Tuning a nanobody against a Chitinophaga PLAT domain-containing protein

The target, a PLAT domain-containing protein from Chitinophaga, has this sequence: MMKHTLRVPGKALLATALFGIFLAACNDDDSPTPPPKRTKEYAFTVSTGTGGGKVTAKELTDSTFDLILRIDKSTRDTTYKFDLYKGKKEDGTLELFQTIGSIKSETTGAAIEAKWAGVKSVTVDGVTKKFNYDSLLKYKAFARVAFVRKDVTPNKDSIVAIGNIGGSAQ

The binder, a nanobody, starts with this sequence: DVQLQASGGGSVQAGGSLRLSCVASQNISDLFSMGWYRQVPGSQRERVALILGFFASYAGSVEGRFTISRDNAKNSIYLQMNNLKPEDSAVYYCRAVVLDIYWGQGTQVTVSS

Co-folded model of the target and the binder:
């Protein structure tokens, strides 16, 4: 609607009234229009055969966001773990920040993804803190996708994608 | 505990090459963060190269000259060092991270002018 009323123009059309349009008069509402919701993409560095991949942050509200970790090609009957670690991938540390998901591929060559959905807070050592889209952009982390092979001894896990996100990607 | 044994150091003329090896006491996997660090007396230990699965990264001063690699079947990582410069002279340490950090004993690299 117009809101109200319509827009416009104004006027003008219409006419008369239509003018209605109008013009008018506008008891203009000075309330700010909400800003557009933001999206940020981070590239994965991927292993041979993975094809590509990315991490996408999508702002949902002022206080919530989605984070989507995607790889472009997977292997059937392989389970992929999607995790966030603190710091940069170049630091050589392996301190877990957040587990996102564990996804079994059903089709060789298919893309797979895991979503950290509707995020508004994080819990660290029993303490819950607000964590919104802006928090993500500043937080130093990297994402890692690995598959698990438990059909042999010892286990033959492999990393297929890794990439800095948030503050680590600056 | 992971024990690491580094080897392959030595003396070489500037422009020469060396290959360092590091053997772990237990099976390693692509999920281990493995790397090479170096130290000269009076300075902090600095990262030279890191490998985490397929991902490798290098200090800017060695990029294009050094290559890190791993052979999980031999529980080993390697550092191929080409076009060596006197500034590369240091004790080189291998490093492993899983939950804890493990260091090798170091191997000396000396590059003459």
């Amino acid at each position: 609607m117009m809101k109200h009323t319509l827009r416009v123009p104004g006027k003008a059309l219409l006419a008369t009234a239509l003018f209605g349009i109008f013009l008018a008069a506008c008891n203009d509402d000075d309330s700010p229009t909400p800003p557009p919701k933001r999206t940020k993409e981070y590239a994965f560095t991927v292993s041979t055969g993975t094809g590509g991949g990315k991490v996408t942050a999508k702002e949902l509200t002022d206080s919530t966001f989605d984070l989507i970790l995607r790889i472009d090609k997977s292997t059937r009957d392989t389970t992929y773990k999607f995790d966030l670690y603190k710091g940069k991938k170049e630091d050589g540390t392996l301190e877990l920040f957040q587990t996102i998901g564990s996804i079994k591929s059903e089709t060789t060559g298919a893309a797979i993804e895991a979503k950290w959905a509707g995020v508004k807070s994080v819990t660290v050592d029993g303490v819950t803190k607000k964590f919104n889209y802006d928090s993500l952009l500043k937080y130093k982390a990297f994402a890692r996708v690995a598959f698990v092979r438990k059909d042999v001894t010892p286990n033959k896990d492999s990393i297929v994608a890794i990439g800095n996100i948030g503050g680590s990607a600056q | 505990d992971v024990q690491l044994q580094a080897s392959g150091g030595g003396s070489v003329q500037a422009g020469g090459s060396l290959r360092l090896s590091c053997v772990a006491s237990q099976n390693i996997s692509d999920l281990f963060s493995m790397g090479w660090y170096r130290q000269v007396p009076g300075s902090q230990r600095e990262r030279v190269a890191l490998i985490l699965g397929f991902f490798a990264s290098y200090a800017g001063s060695v990029e294009g000259r050094f290559t890190i690699s791993r052979d999980n079947a031999k529980n080993s990582i390697y550092l191929q060092m080409n076009n060596l410069k006197p500034e590369d002279s240091a004790v080189y340490y291998c490093r492993a991270v899983v939950l804890d950090i493990y260091w090798g004993q170091g191997t000396q690299v000396t590059v003459s002018s």

Residues are numbered sequentially along each chain, not by an antibody scheme. The site combines a stretch of the target from Lys89 to Leu94, a loop from Thr45 to Ser47, and a segment running up to Ile162, so it offers charges, backbone groups and hydrophobic side chains. At the start, the binder's CDR1 meets it through Asp30, Leu31 and Ser33, and CDR2 through Leu50, Leu52, Phe54 and Phe55.

Every structure and outcome here comes from computer prediction, and none from a laboratory measurement. Each variant is made from, and compared with, the working design, meaning the best one so far.

1. How should the Ser57Lys variant rank against the starting design in predicted binding? Result: far below it. The binder's Ser57, in CDR2, only grazes the target's Glu90. Lysine might seem a natural partner for that acid, but the variant cannot be placed reliably on the target. Its long side chain may lack room, or be repelled by the target's Lys89. Ser57 stays.

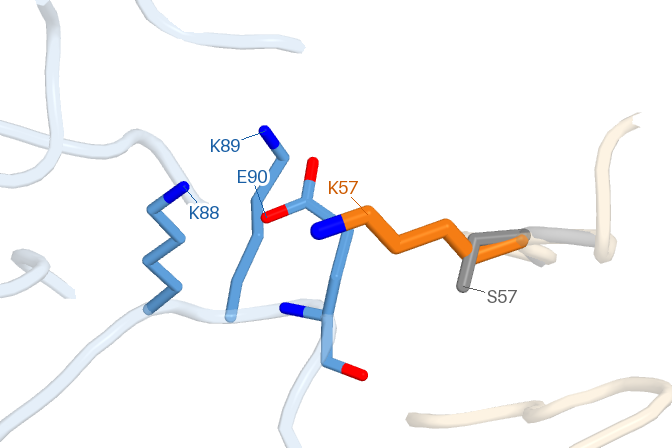
Ser57Lys is laid onto the earlier design's pose near the target's Lys88, Lys89 and Glu90, with the old side chain gray, the new one orange and target residues blue. The close-ups each come from a single predicted structure, whose polar contacts are dashed; only those that persist from model to model count as bonds in the text.

2. Does Phe32Tyr/Leu52Ile/Gly53Ser make a weaker binder in the model? Result: no, it is predicted to be stronger. The binder's Phe32 had no lasting contact, whereas Tyr32 lies against the target's Gly92, Thr93, Leu94 and Ile159. In CDR2, Ile52 keeps only Ile162 of leucine's partners, while Ser53 rests on Ile159, which glycine hardly reached.

The binder also shifts. Its Asp30 forms a salt bridge with the target's Lys156, its Arg47 meets Glu90, and its Arg95 hydrogen-bonds to the backbone of Asp91. Asp30 leaves the target's Ser158, and Leu31 leaves Asp157 and Ile159. The new seating may explain the gain, but no single mutation can be credited. All three enter the working design.

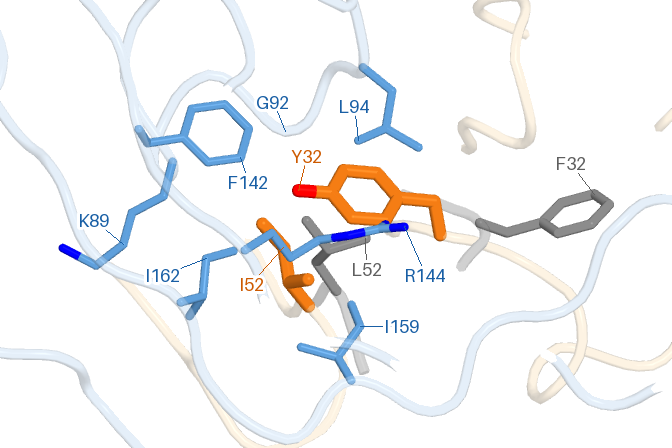
Phe32Tyr and Leu52Ile are shown with target residues including Gly92, Leu94, Ile159 and Ile162.

3. Is Ser29Asp/Ser57Arg expected to bind less well than the working design? Result: yes, much weaker binding is predicted. In CDR1, Asp29 only brushes the target's Lys156, as serine did. The binder's Arg57 leans on the target's Glu90, but its Ile52 loses Ile162. Placing opposite charges near each other is evidently not enough. The loss echoes Ser57Lys, though Asp29 may share the blame, and both serines stay.

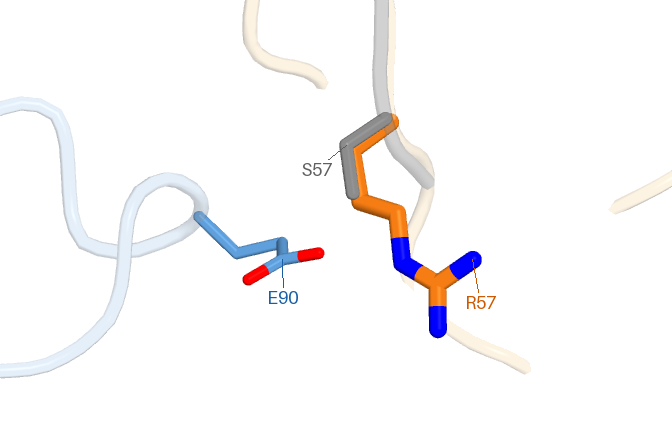
Ser57Arg is shown beside the target's Glu90.

4. True or false: would Ile28Val be predicted to outperform the working design? Result: false, the two roughly tie. Neither isoleucine nor valine at this CDR1 position makes sustained contact with the target, so trimming one carbon plausibly leaves the interface alone. The working design is unchanged.

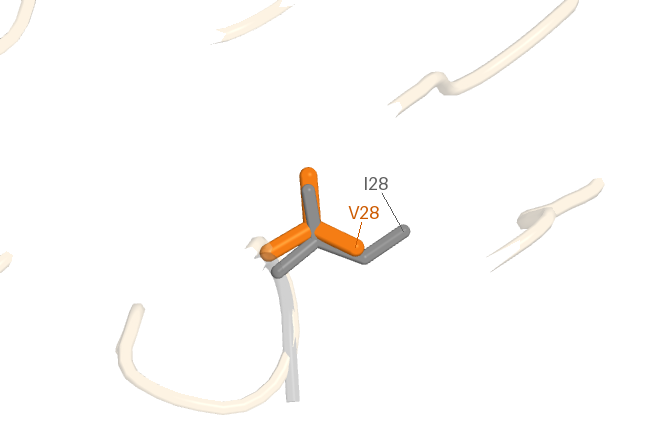
Ile28Val is shown, with no target residue close enough to draw.

5. Does Ser29Trp/Phe54Ser retain, exceed or fall short of the working design's predicted binding? Result: it falls far short. The binder's Phe54 spans the target's Thr45, Val46, Ser47, Ile159, Val160 and Ile162, while Ser29 merely skims Lys156. With both replaced, the model finds no dependable arrangement. A small, polar serine is unlikely to cover the surface that the ring did, although the bulky Trp29 could also interfere. Neither is kept.

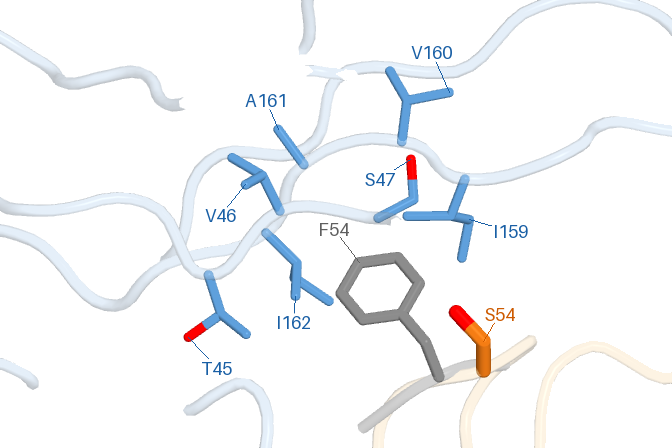
Phe54Ser is shown with the target's Thr45 to Ser47 and Ile159 to Ile162.

6. Does Tyr32Val reduce the binder's modelled hold on the target? Result: yes, the hold is greatly reduced. The binder's Tyr32 reaches across the target's Gly92, Thr93, Leu94 and Ile159, and with valine there the complex becomes uncertain. This mutation comes alone, so the loss belongs to position 32. Valine is hydrophobic but short and branched, which suggests that the patch needs the reach and flat face of a ring. Tyr32 stays.

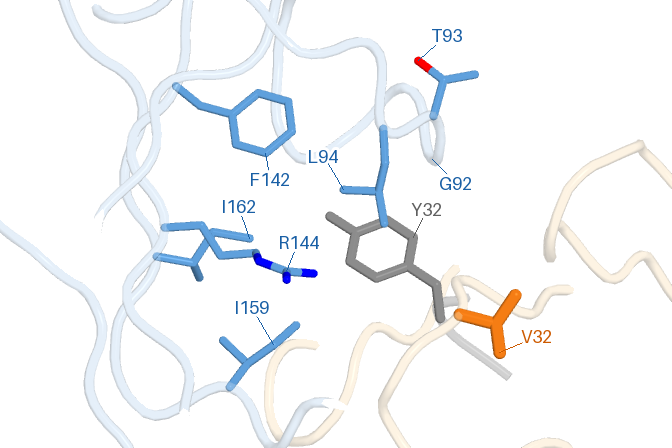
Tyr32Val is shown with target residues including Gly92, Thr93, Leu94 and Ile159.

7. Where should Ser33Asn/Phe54Ala/Ser57Asp rank against the working design in predicted binding? Result: far below it. The variant has no trustworthy binding position, and each mutation offers a possible reason. The binder's Ser33 hydrogen-bonds to the backbone of the target's Gly92, where asparagine may not fit. Alanine removes the broad ring at 54, and Asp57 puts an acid near the target's Glu90. Their effects cannot be separated, and all are dropped.

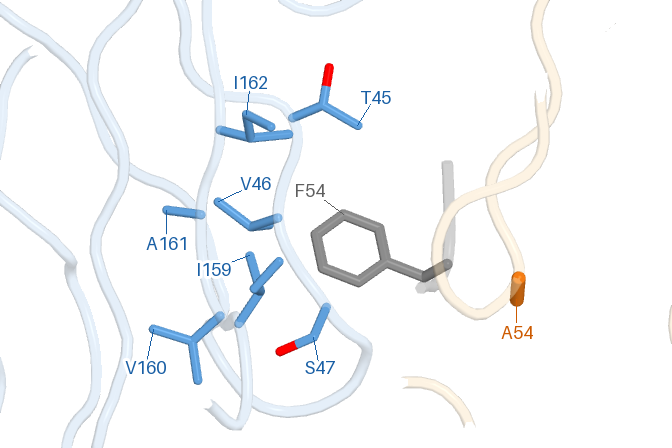
Phe54Ala is laid onto the earlier design's pose, with the target's Thr45 to Ser47 and Ile159 to Ile162.

8. Is the binder predicted to be weaker with Phe54Trp? Result: not weaker, just about equivalent. The binder's Trp54 still covers the target's Thr45, Val46, Ser47, Ile159 and Val160, and adds a hydrogen bond to the backbone of Ile159. It gives up Ile162, as does the binder's Ile52, and Phe55 loses the target's Glu90. Gains and losses appear to cancel, so the larger ring is tolerated without advantage. Phe54 stays.

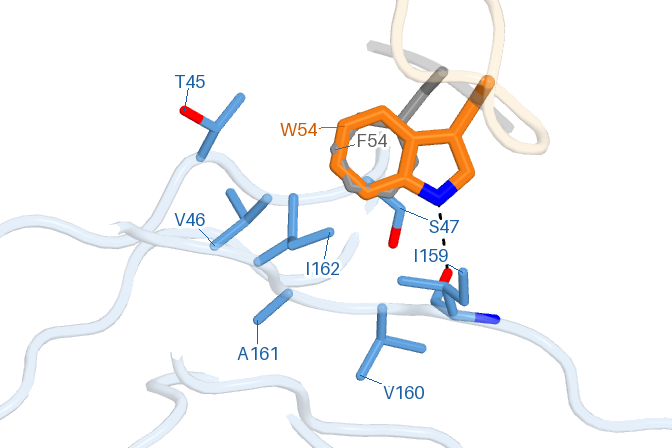
Phe54Trp is shown with the target's Thr45 to Ser47 and Ile159 to Ile162.

9. Would Asp30Arg/Ser57Tyr be predicted to bind less well than the working design? Result: yes, far weaker binding is expected. Reversing the charge at binder position 30 removes the salt bridge to the target's Lys156, and Arg30 lies against Pro154 instead. Tyr57 presses on the target's Lys89 and Glu90, and the binder moves. Its Phe55 picks up Thr45, but Phe54 loses Thr45 and Ile159, and Ile52 loses Ile162. Either the missing charge pair or crowding at 57 could be responsible. Both mutations are discarded.

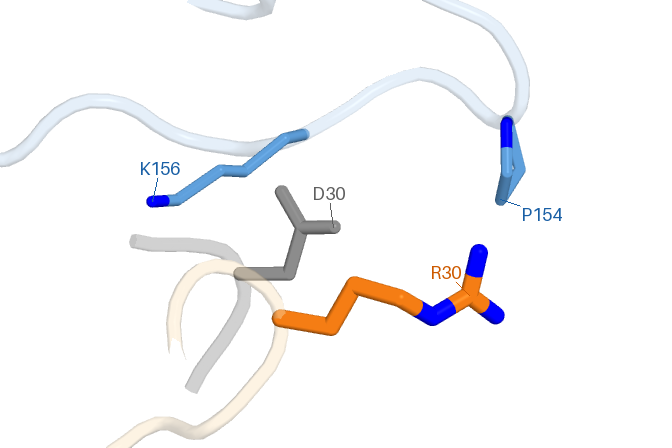
Asp30Arg is shown with the target's Pro154 and Lys156.

10. True or false: would Ile101Glu outperform the working design in the model? Result: false, it is predicted to underperform. The binder's Ile101, in CDR3, sits against the target's Thr93, which glutamate scarcely reaches. The likely cost is a small nonpolar contact, exchanged for a charge that finds no partner. Ile101 stays.

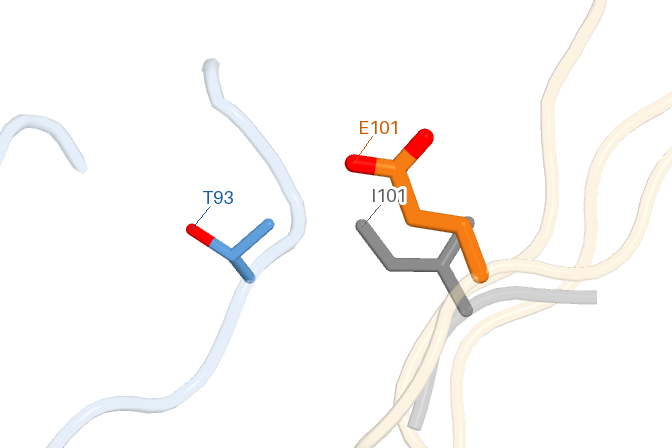
Ile101Glu is shown beside the target's Thr93.

11. Does Tyr32Phe/Ala56Ile retain, exceed or fall short of the working design's computed binding? Result: it exceeds it. The binder's Phe32 keeps all of tyrosine's partners and adds the target's Phe142 and Ile162, while Phe54 gains Ala161. Without a hydroxyl, the ring may settle more closely among these hydrophobic residues. Position 56 makes no regular contact as either alanine or isoleucine, but it could influence the shape of CDR2, so the credit remains undivided. Both mutations enter the working design.

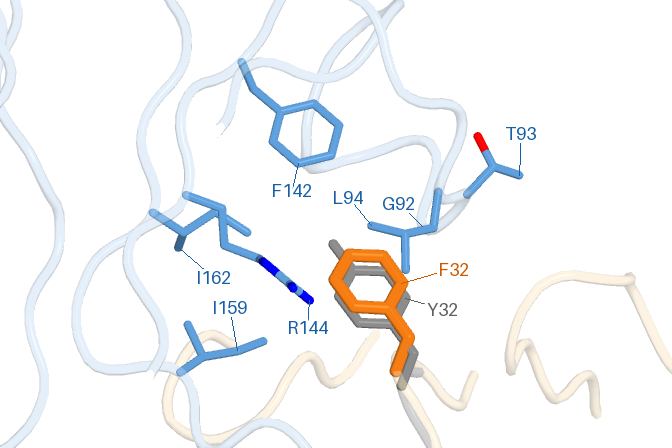
Tyr32Phe is shown with target residues including Leu94, Phe142, Ile159 and Ile162.

12. Does Ser29Pro/Phe54Trp/Val97Thr loosen the predicted hold on the target? Result: yes, by a large margin. The model can no longer position the binder with confidence. Its Ser29 had no persistent contact, Phe54 covered its usual broad patch, and Val97 lightly touched the target's Gly92, Thr93 and Leu94. Since Trp54 alone was tolerated earlier, suspicion falls on proline constraining CDR1, threonine adding polarity to CDR3, or the combination. None is kept.

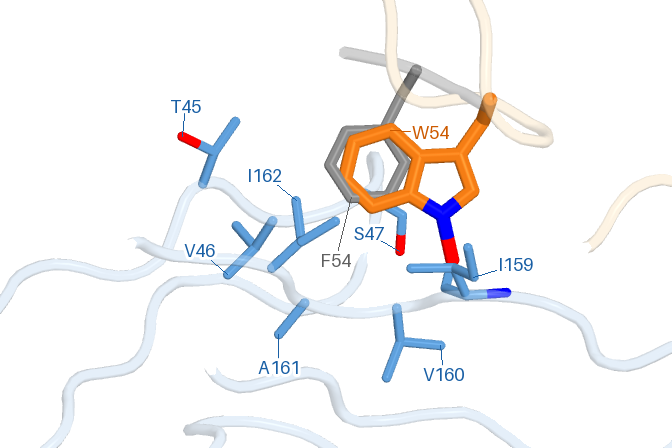
Phe54Trp is shown with the target's Thr45 to Ser47 and Ile159 to Ile162.

13. How should Ile28Val/Phe32Tyr rank against the working design in predicted binding? Result: about level with it. The binder's residue 28 remains out of steady contact. Tyr32 gives up the target's Phe142 and Ile162, and Phe54 loses Ala161, while Phe55 gains Ile162. The tie suggests that either ring serves at 32, and cautions against attributing the gain in variant 11 to phenylalanine alone. The working design keeps Ile28 and Phe32.

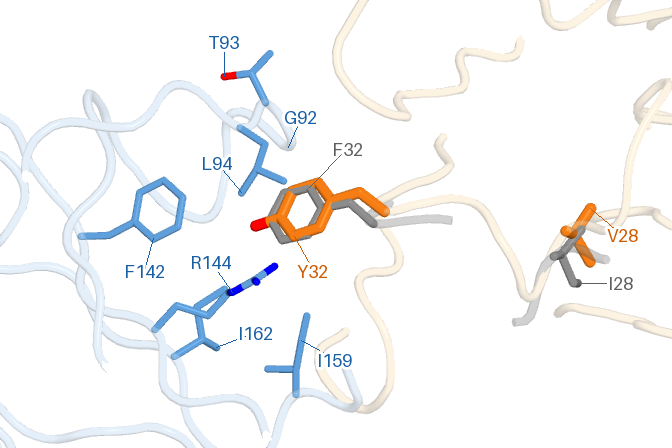
Phe32Tyr and Ile28Val are shown with target residues including Leu94, Phe142, Ile159 and Ile162.

14. Does Ile28Val by itself make the present working design a weaker binder in the model? Result: no, the two are predicted to be about equivalent. Again, neither side chain engages the target consistently. This makes it less likely that valine masked an effect of Tyr32 in the previous variant. Ile28 stays.

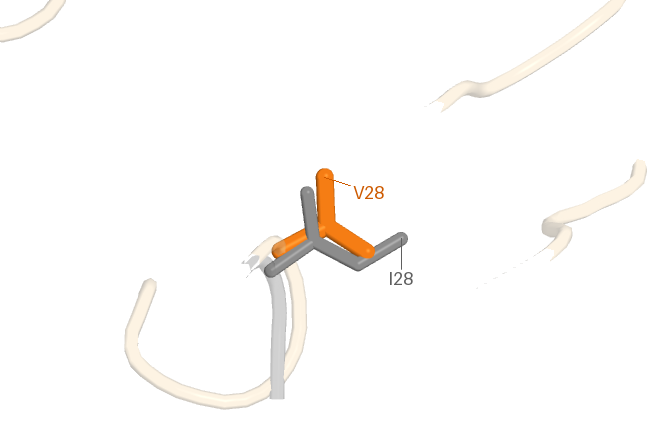
Ile28Val is shown, with no target residue near enough to appear.

15. Is Val98Leu expected to bind less well than the working design? Result: no, better binding is predicted. At this CDR3 position, valine and leucine both make only marginal contact with the target's Leu94. A longer nonpolar side chain might suit that neighbourhood or support the loop, but the contacts do not explain the gain. Leu98 enters the working design.

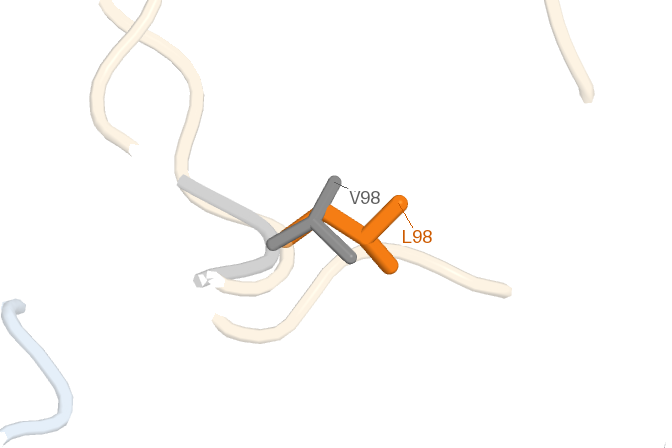
Val98Leu is shown, with no target residue within drawing range.

The best design overall carries Leu52Ile/Gly53Ser/Ala56Ile/Val98Leu, with position 32 back at its original phenylalanine. It is predicted to bind far better than the starting design, and its modelled interface is confident.

Its sequence is: DVQLQASGGGSVQAGGSLRLSCVASQNISDLFSMGWYRQVPGSQRERVALIISFFISYAGSVEGRFTISRDNAKNSIYLQMNNLKPEDSAVYYCRAVLLDIYWGQGTQVTVSS

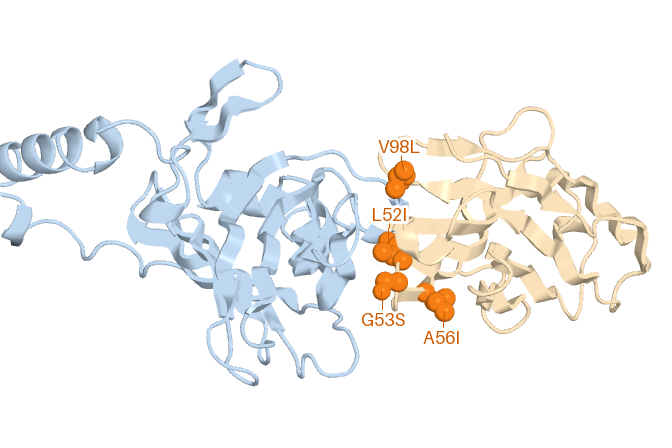
The whole final complex is shown with the target pale blue, the binder pale orange and the side chains that differ from the start as orange spheres.

What does this target want from a binder? The predictions favor aromatic rings at two binder positions: phenylalanine or tyrosine at 32, over the target's Gly92 to Leu94 and Ile159, and phenylalanine at 54, with tryptophan tolerated, between the Thr45 loop and the Ile159 strand. Around them, the binder's Leu50, Ile52, Ser53, Phe55 and Ile101 extend the contact, and leucine is preferred to valine at 98. On the polar side, the favored design pairs Asp30 with the target's Lys156, sets Arg47 against Glu90, and uses Ser33 and Arg95 to hydrogen-bond to the target's backbone at Asp91 and Gly92.

The predictions argue against valine at 32, glutamate at 101 and lysine at 57, where serine fares better than every variant carrying a larger residue. They also disfavor small side chains at 54, arginine at 30 and replacements for Ser29, although those appear only alongside other mutations.